# Side-chain swaps in a minibinder against a bacterial TfoX N-terminal domain-containing protein

Target sequence: MAISDEYKGFIQDILAEFGPVRVRSMFGGAGVFLDDVMFAIVASEALFLKVDDENRSDFENEGMRPFSYRGKNRQTEMSYYELPERLYDDQDELAEWARQAYSAALKSKQRKRRSKN

Starting binder sequence: DEEEEEEELTEEEIEEGFKRFFQTVVEVVREGFTDPEEIAREVARRMRERSPREAAFIRYLEDQDELYPIFLFALAMLQQ

This is the structural model for those sequences.
């Protein structure tokens, strides 16, 4: 089941203060990109933002949990946490959280590229 | 025996790549693979072998350093 064009527009609209994001359908949900950097995902009509050690506490303080996969041998957590419901109506604060998610996504790429010198 | 030029993927090719990726994840999971890393490796192997377009898509994901995180996203969505 793919997300609707209407919902993609909603996501672009609430993130407008952050930037001109691109929403790409994938796996029955979506990936959300700025400049080909995926900083968020959409699953079950909920937005999840990329998290690292710099912004995790913001999500945990709101009681948000990571999006996770349950395998036979272990549960694997993705580095994406659900957006607090209140932020859907606060584009300025959402933009602040999105900037931190984008930063987390960039740092994840930088960390992988510096495996050795 | 001809060389192929590498080109950037269009948005249409990227979205088609995600469809093929998900289909391949379903195939591998249905065959009884259970370890996420093994599934991811097998999905990538199959796509690289099936066509130049799918191989280019796998390279696109590798260049983004997102192959495994996006693969985990696909697995989680499959469990829905």
């Amino acid at each position: 089941m793919a997300i609707s064009d209407e919902y993609k527009g909603f996501i672009q609209d609430i993130l407008a203060e952050f930037g001109p994001v691109r929403v790409r359908s994938m796996f029955g949900g979506a990936g959300v990109f700025l400049d080909d950097v995926m900083f968020a995902i959409v699953a079950s009509e909920a937005l999840f933002l990329k998290v690292d050690d710099e912004n995790r506490s913001d999500f945990e303080n709101e009681g948000m949990r990571p999006f996770s996969y349950r395998g036979k041998n272990r549960q694997t957590e993705m580095s994406y946490y659900e957006l607090p419901e209140r932020l859907y109506d606060d584009q300025d604060e959402l933009a602040e959280w999105a900037r931190q998610a984008y930063s987390a996504a960039l740092k994840s790429k930088q960390r992988k590229r510096r495996s050795k010198n | 025996d001809e060389e192929e030029e590498e080109e950037e993927l269009t948005e249409e090719e990227i979205e088609e790549g995600f469809k093929r990726f998900f289909q391949t994840v379903v195939e591998v999971v249905r065959e009884g693979f259970t370890d996420p890393e093994e599934i991811a490796r097998e999905v990538a192997r199959r796509m690289r072998e099936r066509s130049p377009r799918e191989a280019a898509f796998i390279r696109y994901l590798e260049d983004q350093d997102e192959l495994y995180p996006i693969f985990l996203f696909a697995l989680a969505m499959l469990q829905q």

All structures and binding outcomes here were computed from modelled interfaces, not measured.

## E11Q+E15M

The E11Q+E15M variant was predicted to perform worse than its parent, the starting design. In binder helix 1, Glu11 had formed salt bridges with target Arg22 and Arg24, whereas neutral Gln11 only hydrogen-bonded to Arg24. Position 15 stayed peripheral, so the lost charge pairing was the likelier cause.

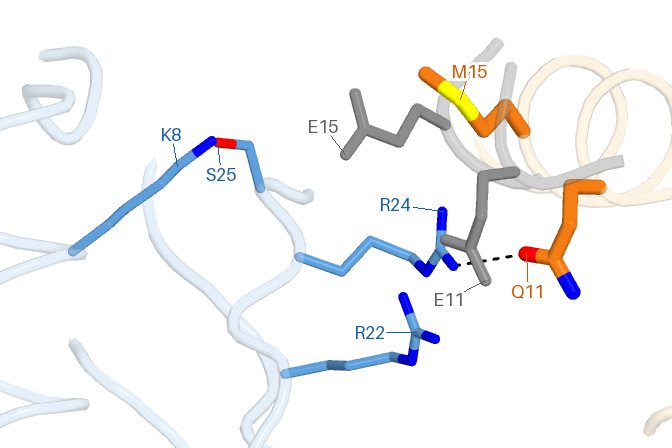
E11Q+E15M near target Lys8, Arg22, Arg24 and Ser25, with old side chains gray, new ones orange and target residues blue. In every panel, a dashed line is a polar contact in that particular model; some don't hold up in repeat predictions, and the text doesn't count them.

## E11Y+I14K

According to the prediction, E11Y+I14K made the binder worse at holding the target. Tyr11 lay against both target arginines but could not pair with their charges. One turn along, Lys14 traded isoleucine's packing against target Arg24 for a salt bridge to target Asp36, apparently too little compensation.

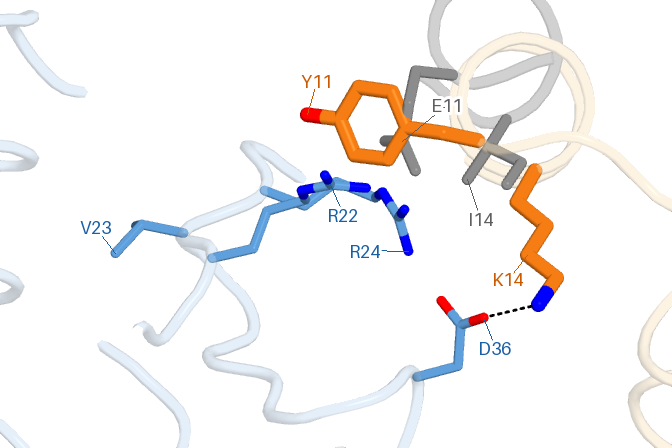
E11Y+I14K beside target Arg22, Arg24 and Asp36.

## E11K+A76S

With E11K+A76S, the binder was expected to bind more weakly than the parent. Lys11 made no lasting contact, as might be expected of a positive charge facing arginines. In helix 4, Ser76 hydrogen-bonded to the backbone of target Ser68 but lost alanine's contact with target Tyr69.

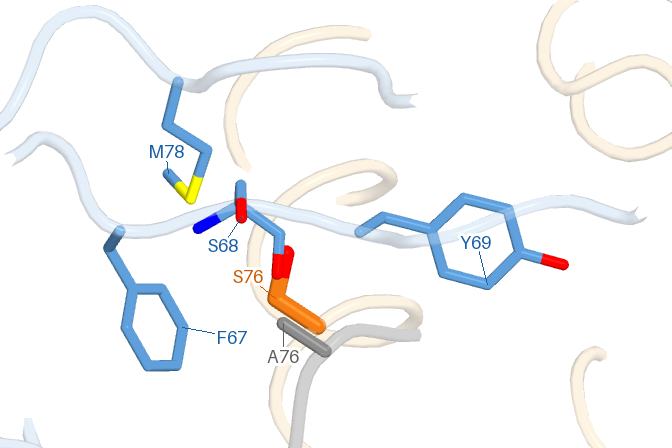
A76S among target Phe67, Ser68, Tyr69 and Met78.

## D65W+A76W

Relative to the parent, D65W+A76W weakened the modelled interaction. Binder loop residue Asp65 had rested against target Lys112, but Trp65 lay among target Arg24, Met26, Phe33 and Met38. Trp76 met target Ala43 and Phe67 and no longer reached Tyr69. The binder shifted, perhaps to accommodate the bulky rings, and Glu11 lost its salt bridges.

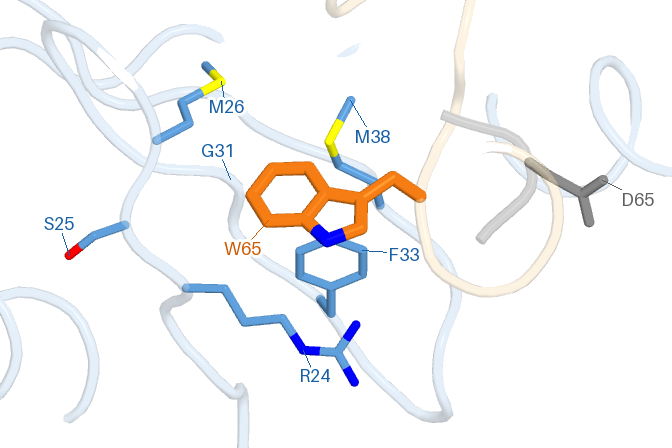
D65W near target Arg24, Met26, Phe33 and Met38, with the old binder laid onto the new pose.

## A74L+Q79S

A74L+Q79S was predicted to make a far looser binder. In the parent's helix 4, Ala74 sat against target Phe27, while Gln79 touched target Tyr69 and hydrogen-bonded to the backbone of Arg70. Leucine may have been too large and serine too short, but the variant could not be placed reliably enough to tell.

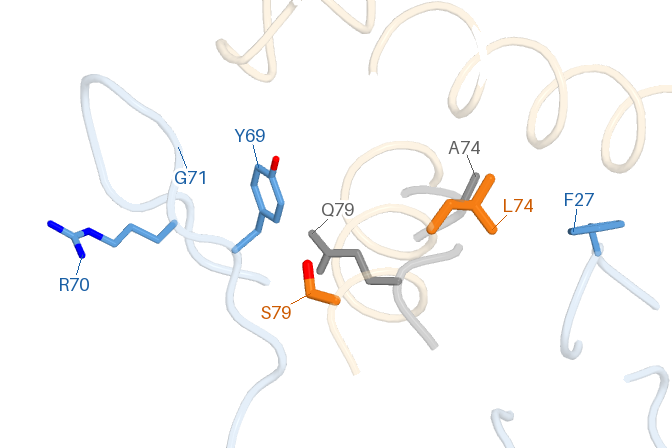
A74L+Q79S with target Phe27, Tyr69 and Arg70.

## E15V+A76V

The E15V+A76V variant performed about on par with the parent in the prediction and was not kept. Val15 gave up glutamate's marginal contacts. Val76 retained alanine's packing against target Phe67 and Tyr69 and added Ser68, suggesting room for a somewhat larger nonpolar group.

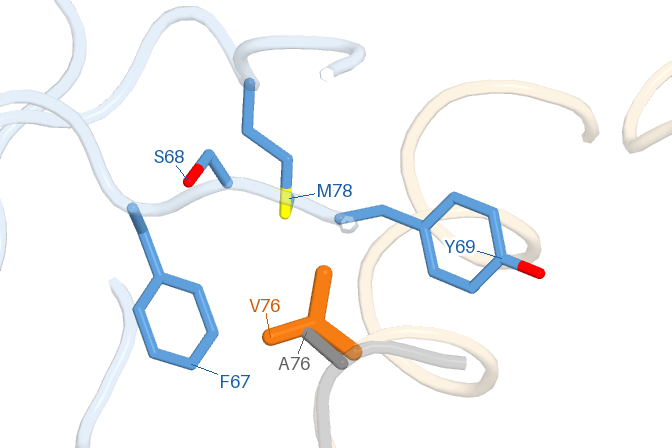
A76V among target Phe67, Ser68, Tyr69 and Met78.

## E11L+A74G

According to the prediction, E11L+A74G loosened the binder's hold. Leu11 exchanged the salt bridges for nonpolar contact with target Arg22 and Phe33, although binder Glu15 now paired with Arg24. Gly74, lacking alanine's methyl group, only grazed target Phe27. Either loss could have mattered.

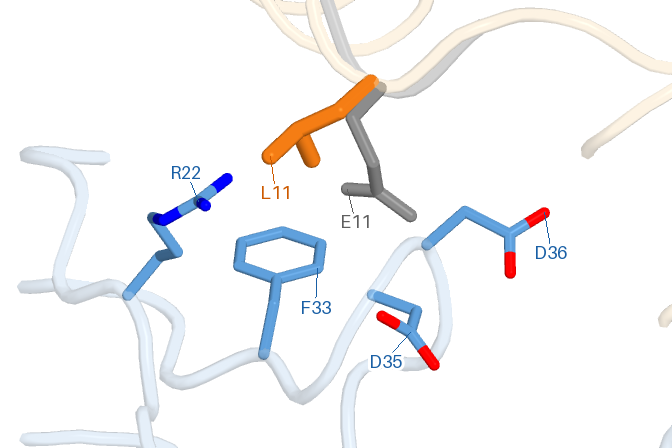
E11L near target Arg22, Phe33 and Asp36, with the old binder laid onto the new pose.

## P69F+L75I

The binder carrying P69F+L75I was computed to bind more weakly than the parent. In helix 4, Pro69 had only brushed target Met78, whereas Phe69 lay against Met38, Met78 and Tyr80. Ile75 kept leucine's contact with target Tyr69. The added packing did not explain the decline.

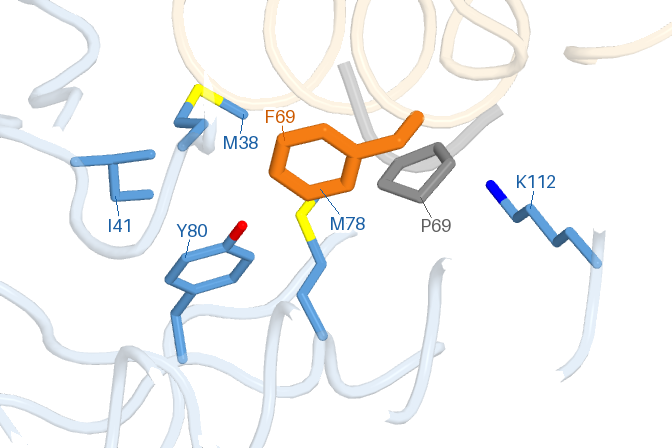
P69F among target Met38, Met78, Tyr80 and Lys112.

## E11Q+L75I

Relative to the parent, E11Q+L75I made the predicted interaction far weaker. No dependable binding arrangement emerged. The swaps removed the charge facing target Arg22 and Arg24 and put a β-branched residue, less suited to a helix, where Leu75 had met target Tyr69. Each had already appeared in a weaker variant, but neither was tested alone.

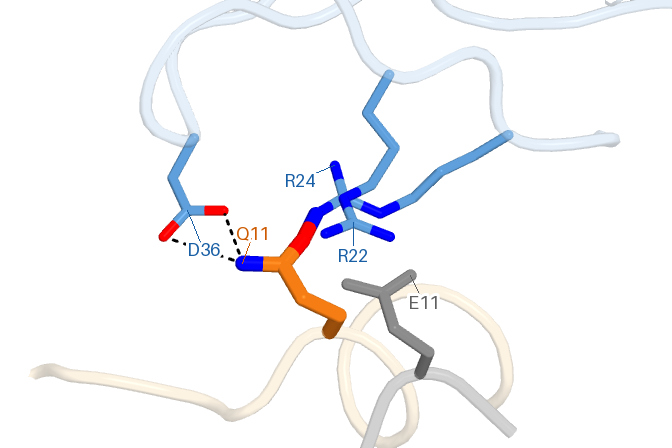
E11Q with target Arg22, Arg24 and Asp36.

## D65G+E66L

D65G+E66L was predicted to make a far tighter binder, which became the new parent. Glu66, early in helix 4, had only skirted target Met38, Tyr80 and Lys109. Leu66 settled against Met38, a suitable nonpolar partner, and binder Ile70 gained contact with target Met26. Gly65 largely gave up aspartate's contact with target Lys112, but its flexibility may have helped the helix seat itself. The two contributions could not be separated.

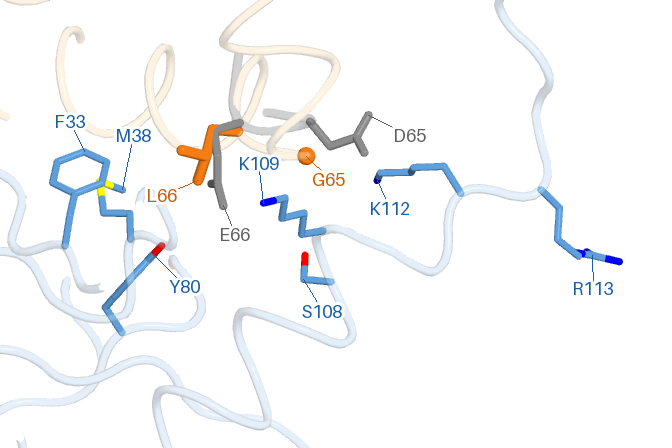
D65G+E66L near target Met38, Tyr80, Lys109 and Lys112.

## E15Q+A76L

The E15Q+A76L variant was predicted to outperform the parent and was carried forward. Leu76 reached beyond alanine's partners, target Phe67 and Tyr69, to Ser68 and Met78. Binder Met77 also gained contact with Phe67, although Gln79 lost its hydrogen bond to the target backbone. Since Gln15 only brushed target Arg24 and Ser25, fuller packing at position 76 was the likelier source of the gain.

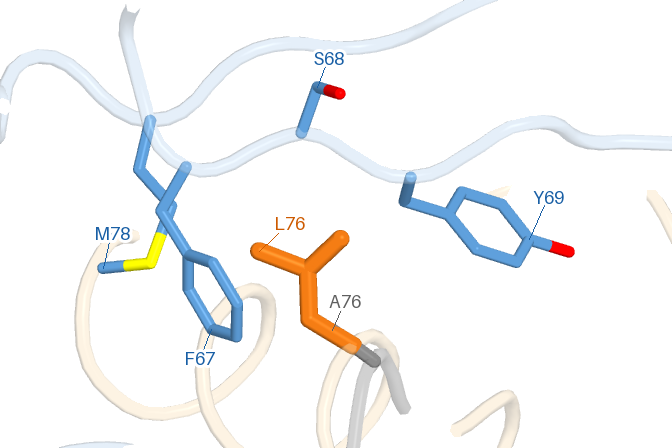
A76L among target Phe67, Ser68, Tyr69 and Met78.

## F21Y+P69R

According to the prediction, F21Y+P69R made the binder far worse at holding the target. Tyr21, in helix 1, preserved phenylalanine's contact with target Phe27. Arg69 reached further than proline and hydrogen-bonded to target Tyr80, but brought its positive charge close to target Lys50. Repulsion plausibly outweighed the new bond.

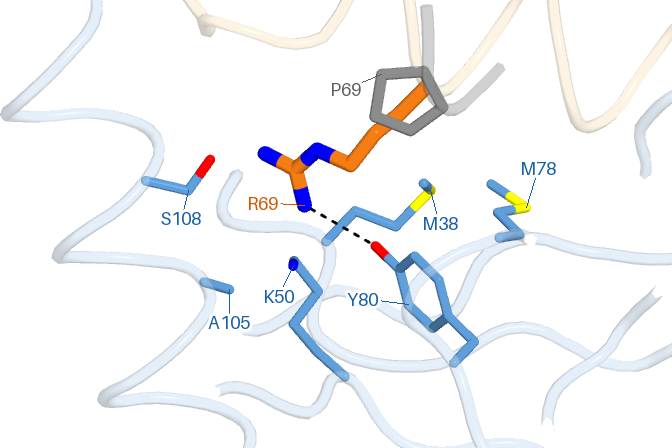
P69R near target Lys50, Met78 and Tyr80.

## F18Y+E62P

With F18Y+E62P, the binder was expected to bind far more weakly. Tyr18, in helix 1, still met target Met26 and Phe27, and position 62 had no lasting target contact before or after. However, binder Tyr60 and Gln64 lost hydrogen bonds to target Asp36 and Lys109, respectively. Proline may have distorted helix 3, or the new hydroxyl may have suited its nonpolar surroundings poorly.

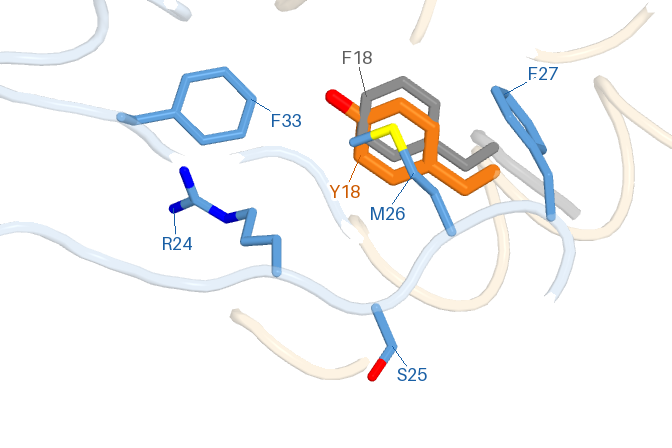
F18Y beside target Arg24, Met26 and Phe27.

## L66D+L76A

Relative to the parent, L66D+L76A greatly weakened the modelled interaction. Asp66 scarcely reached target Met38, and Ala76 lost target Ser68 and Met78. Binder Ile70 and Met77 also lost the contacts gained earlier, and Tyr60 lost its hydrogen bond to target Arg24. This supported the value of the leucines as a pair.

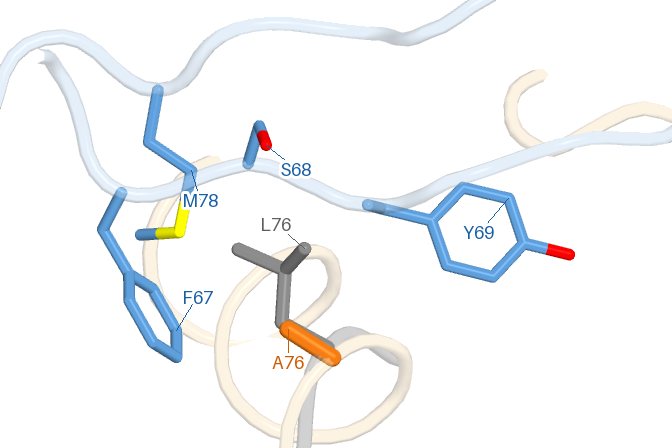
L76A among target Phe67, Ser68, Tyr69 and Met78.

## E11W+E62Y

E11W+E62Y was predicted to make a far looser binder. Trp11 leaned on target Arg24 in place of the salt bridges, while Tyr62 made only glancing contact with target Lys112 and Lys116. Every variant that replaced Glu11 had fared worse, which pointed to a need for its charge.

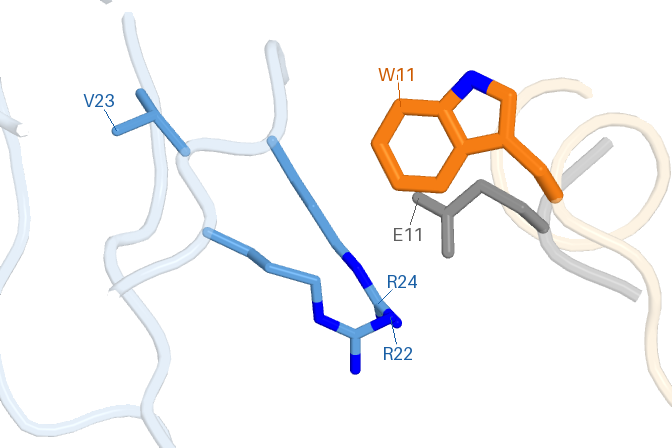
E11W beside target Arg22, Val23 and Arg24.

## Q64R+P69D

The Q64R+P69D variant performed better in the prediction and became the parent. In helix 3, Arg64 exchanged glutamine's hydrogen bond to target Lys109 for a salt bridge to target Asp36, which lost its bond to binder Tyr60. Where proline had made little contact, Asp69 formed salt bridges with target Lys50 and Lys112 and a hydrogen bond to Tyr80. The contrast with Phe69 and Arg69 suggested that this site preferred a negative charge, though Arg64 may have shared the credit.

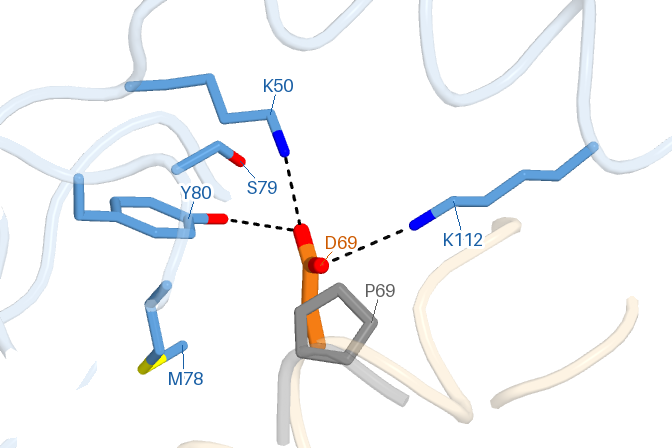
P69D among target Lys50, Tyr80 and Lys112.

## F22I+Q79V

According to the prediction, F22I+Q79V left the binder about as good at holding the target, and it was not kept. Ile22, in helix 1, maintained contact with target Phe27, though binder Phe21 lost it. Val79 still touched target Tyr69 without glutamine's hydrogen bond. Binder Gln15 gained a hydrogen bond to the backbone of target Ser25, perhaps offsetting these losses.

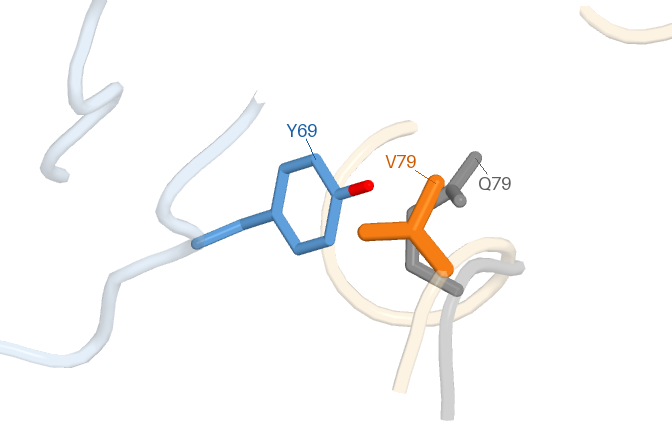
Q79V beside target Tyr69.

## The final design

The best design carried E15Q+Q64R+D65G+E66L+P69D+A76L. It had a confidently modelled interface and was predicted to bind far better than the starting design.

Final binder sequence: DEEEEEEELTEEEIQEGFKRFFQTVVEVVREGFTDPEEIAREVARRMRERSPREAAFIRYLEDRGLLYDIFLFALLMLQQ

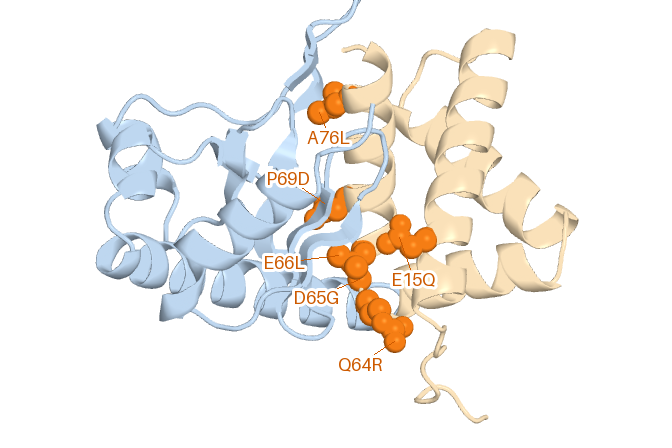
The final complex, with the target pale blue, the binder pale orange and side chains that differ from the start shown as orange spheres.

## What the target wants from a binder

The predictions favored a nonpolar core. Binder Phe18, Phe21, Phe22, Ile70, Phe73, Ala74 and Met77 surrounded target Phe27, and Phe73 also reached Met26, Ile41, Phe67 and Met78. The better designs extended this core with Leu66 against target Met38, following a flexible Gly65, and Leu76 against target Phe67, Tyr69 and Met78. Position 76 seemed best served by a medium-sized nonpolar side chain, since serine and tryptophan appeared only in weaker variants.

Around the core, the predictions favored complementary charges: binder Glu11 facing target Arg22 and Arg24, Asp69 facing target Lys50 and Lys112, and Arg64 facing target Asp36. Binder positions 15, 22 and 79 appeared more tolerant.

The predictions argued against removing the charge at binder position 11, placing a positive charge at 69 or shrinking the two leucines together. Variants that resized Ala74, put isoleucine at 75, added hydroxyls at 18 or 21, or put proline in helix 3 also fared worse. Because all swaps came in pairs, these preferences remain inferences about the individual positions.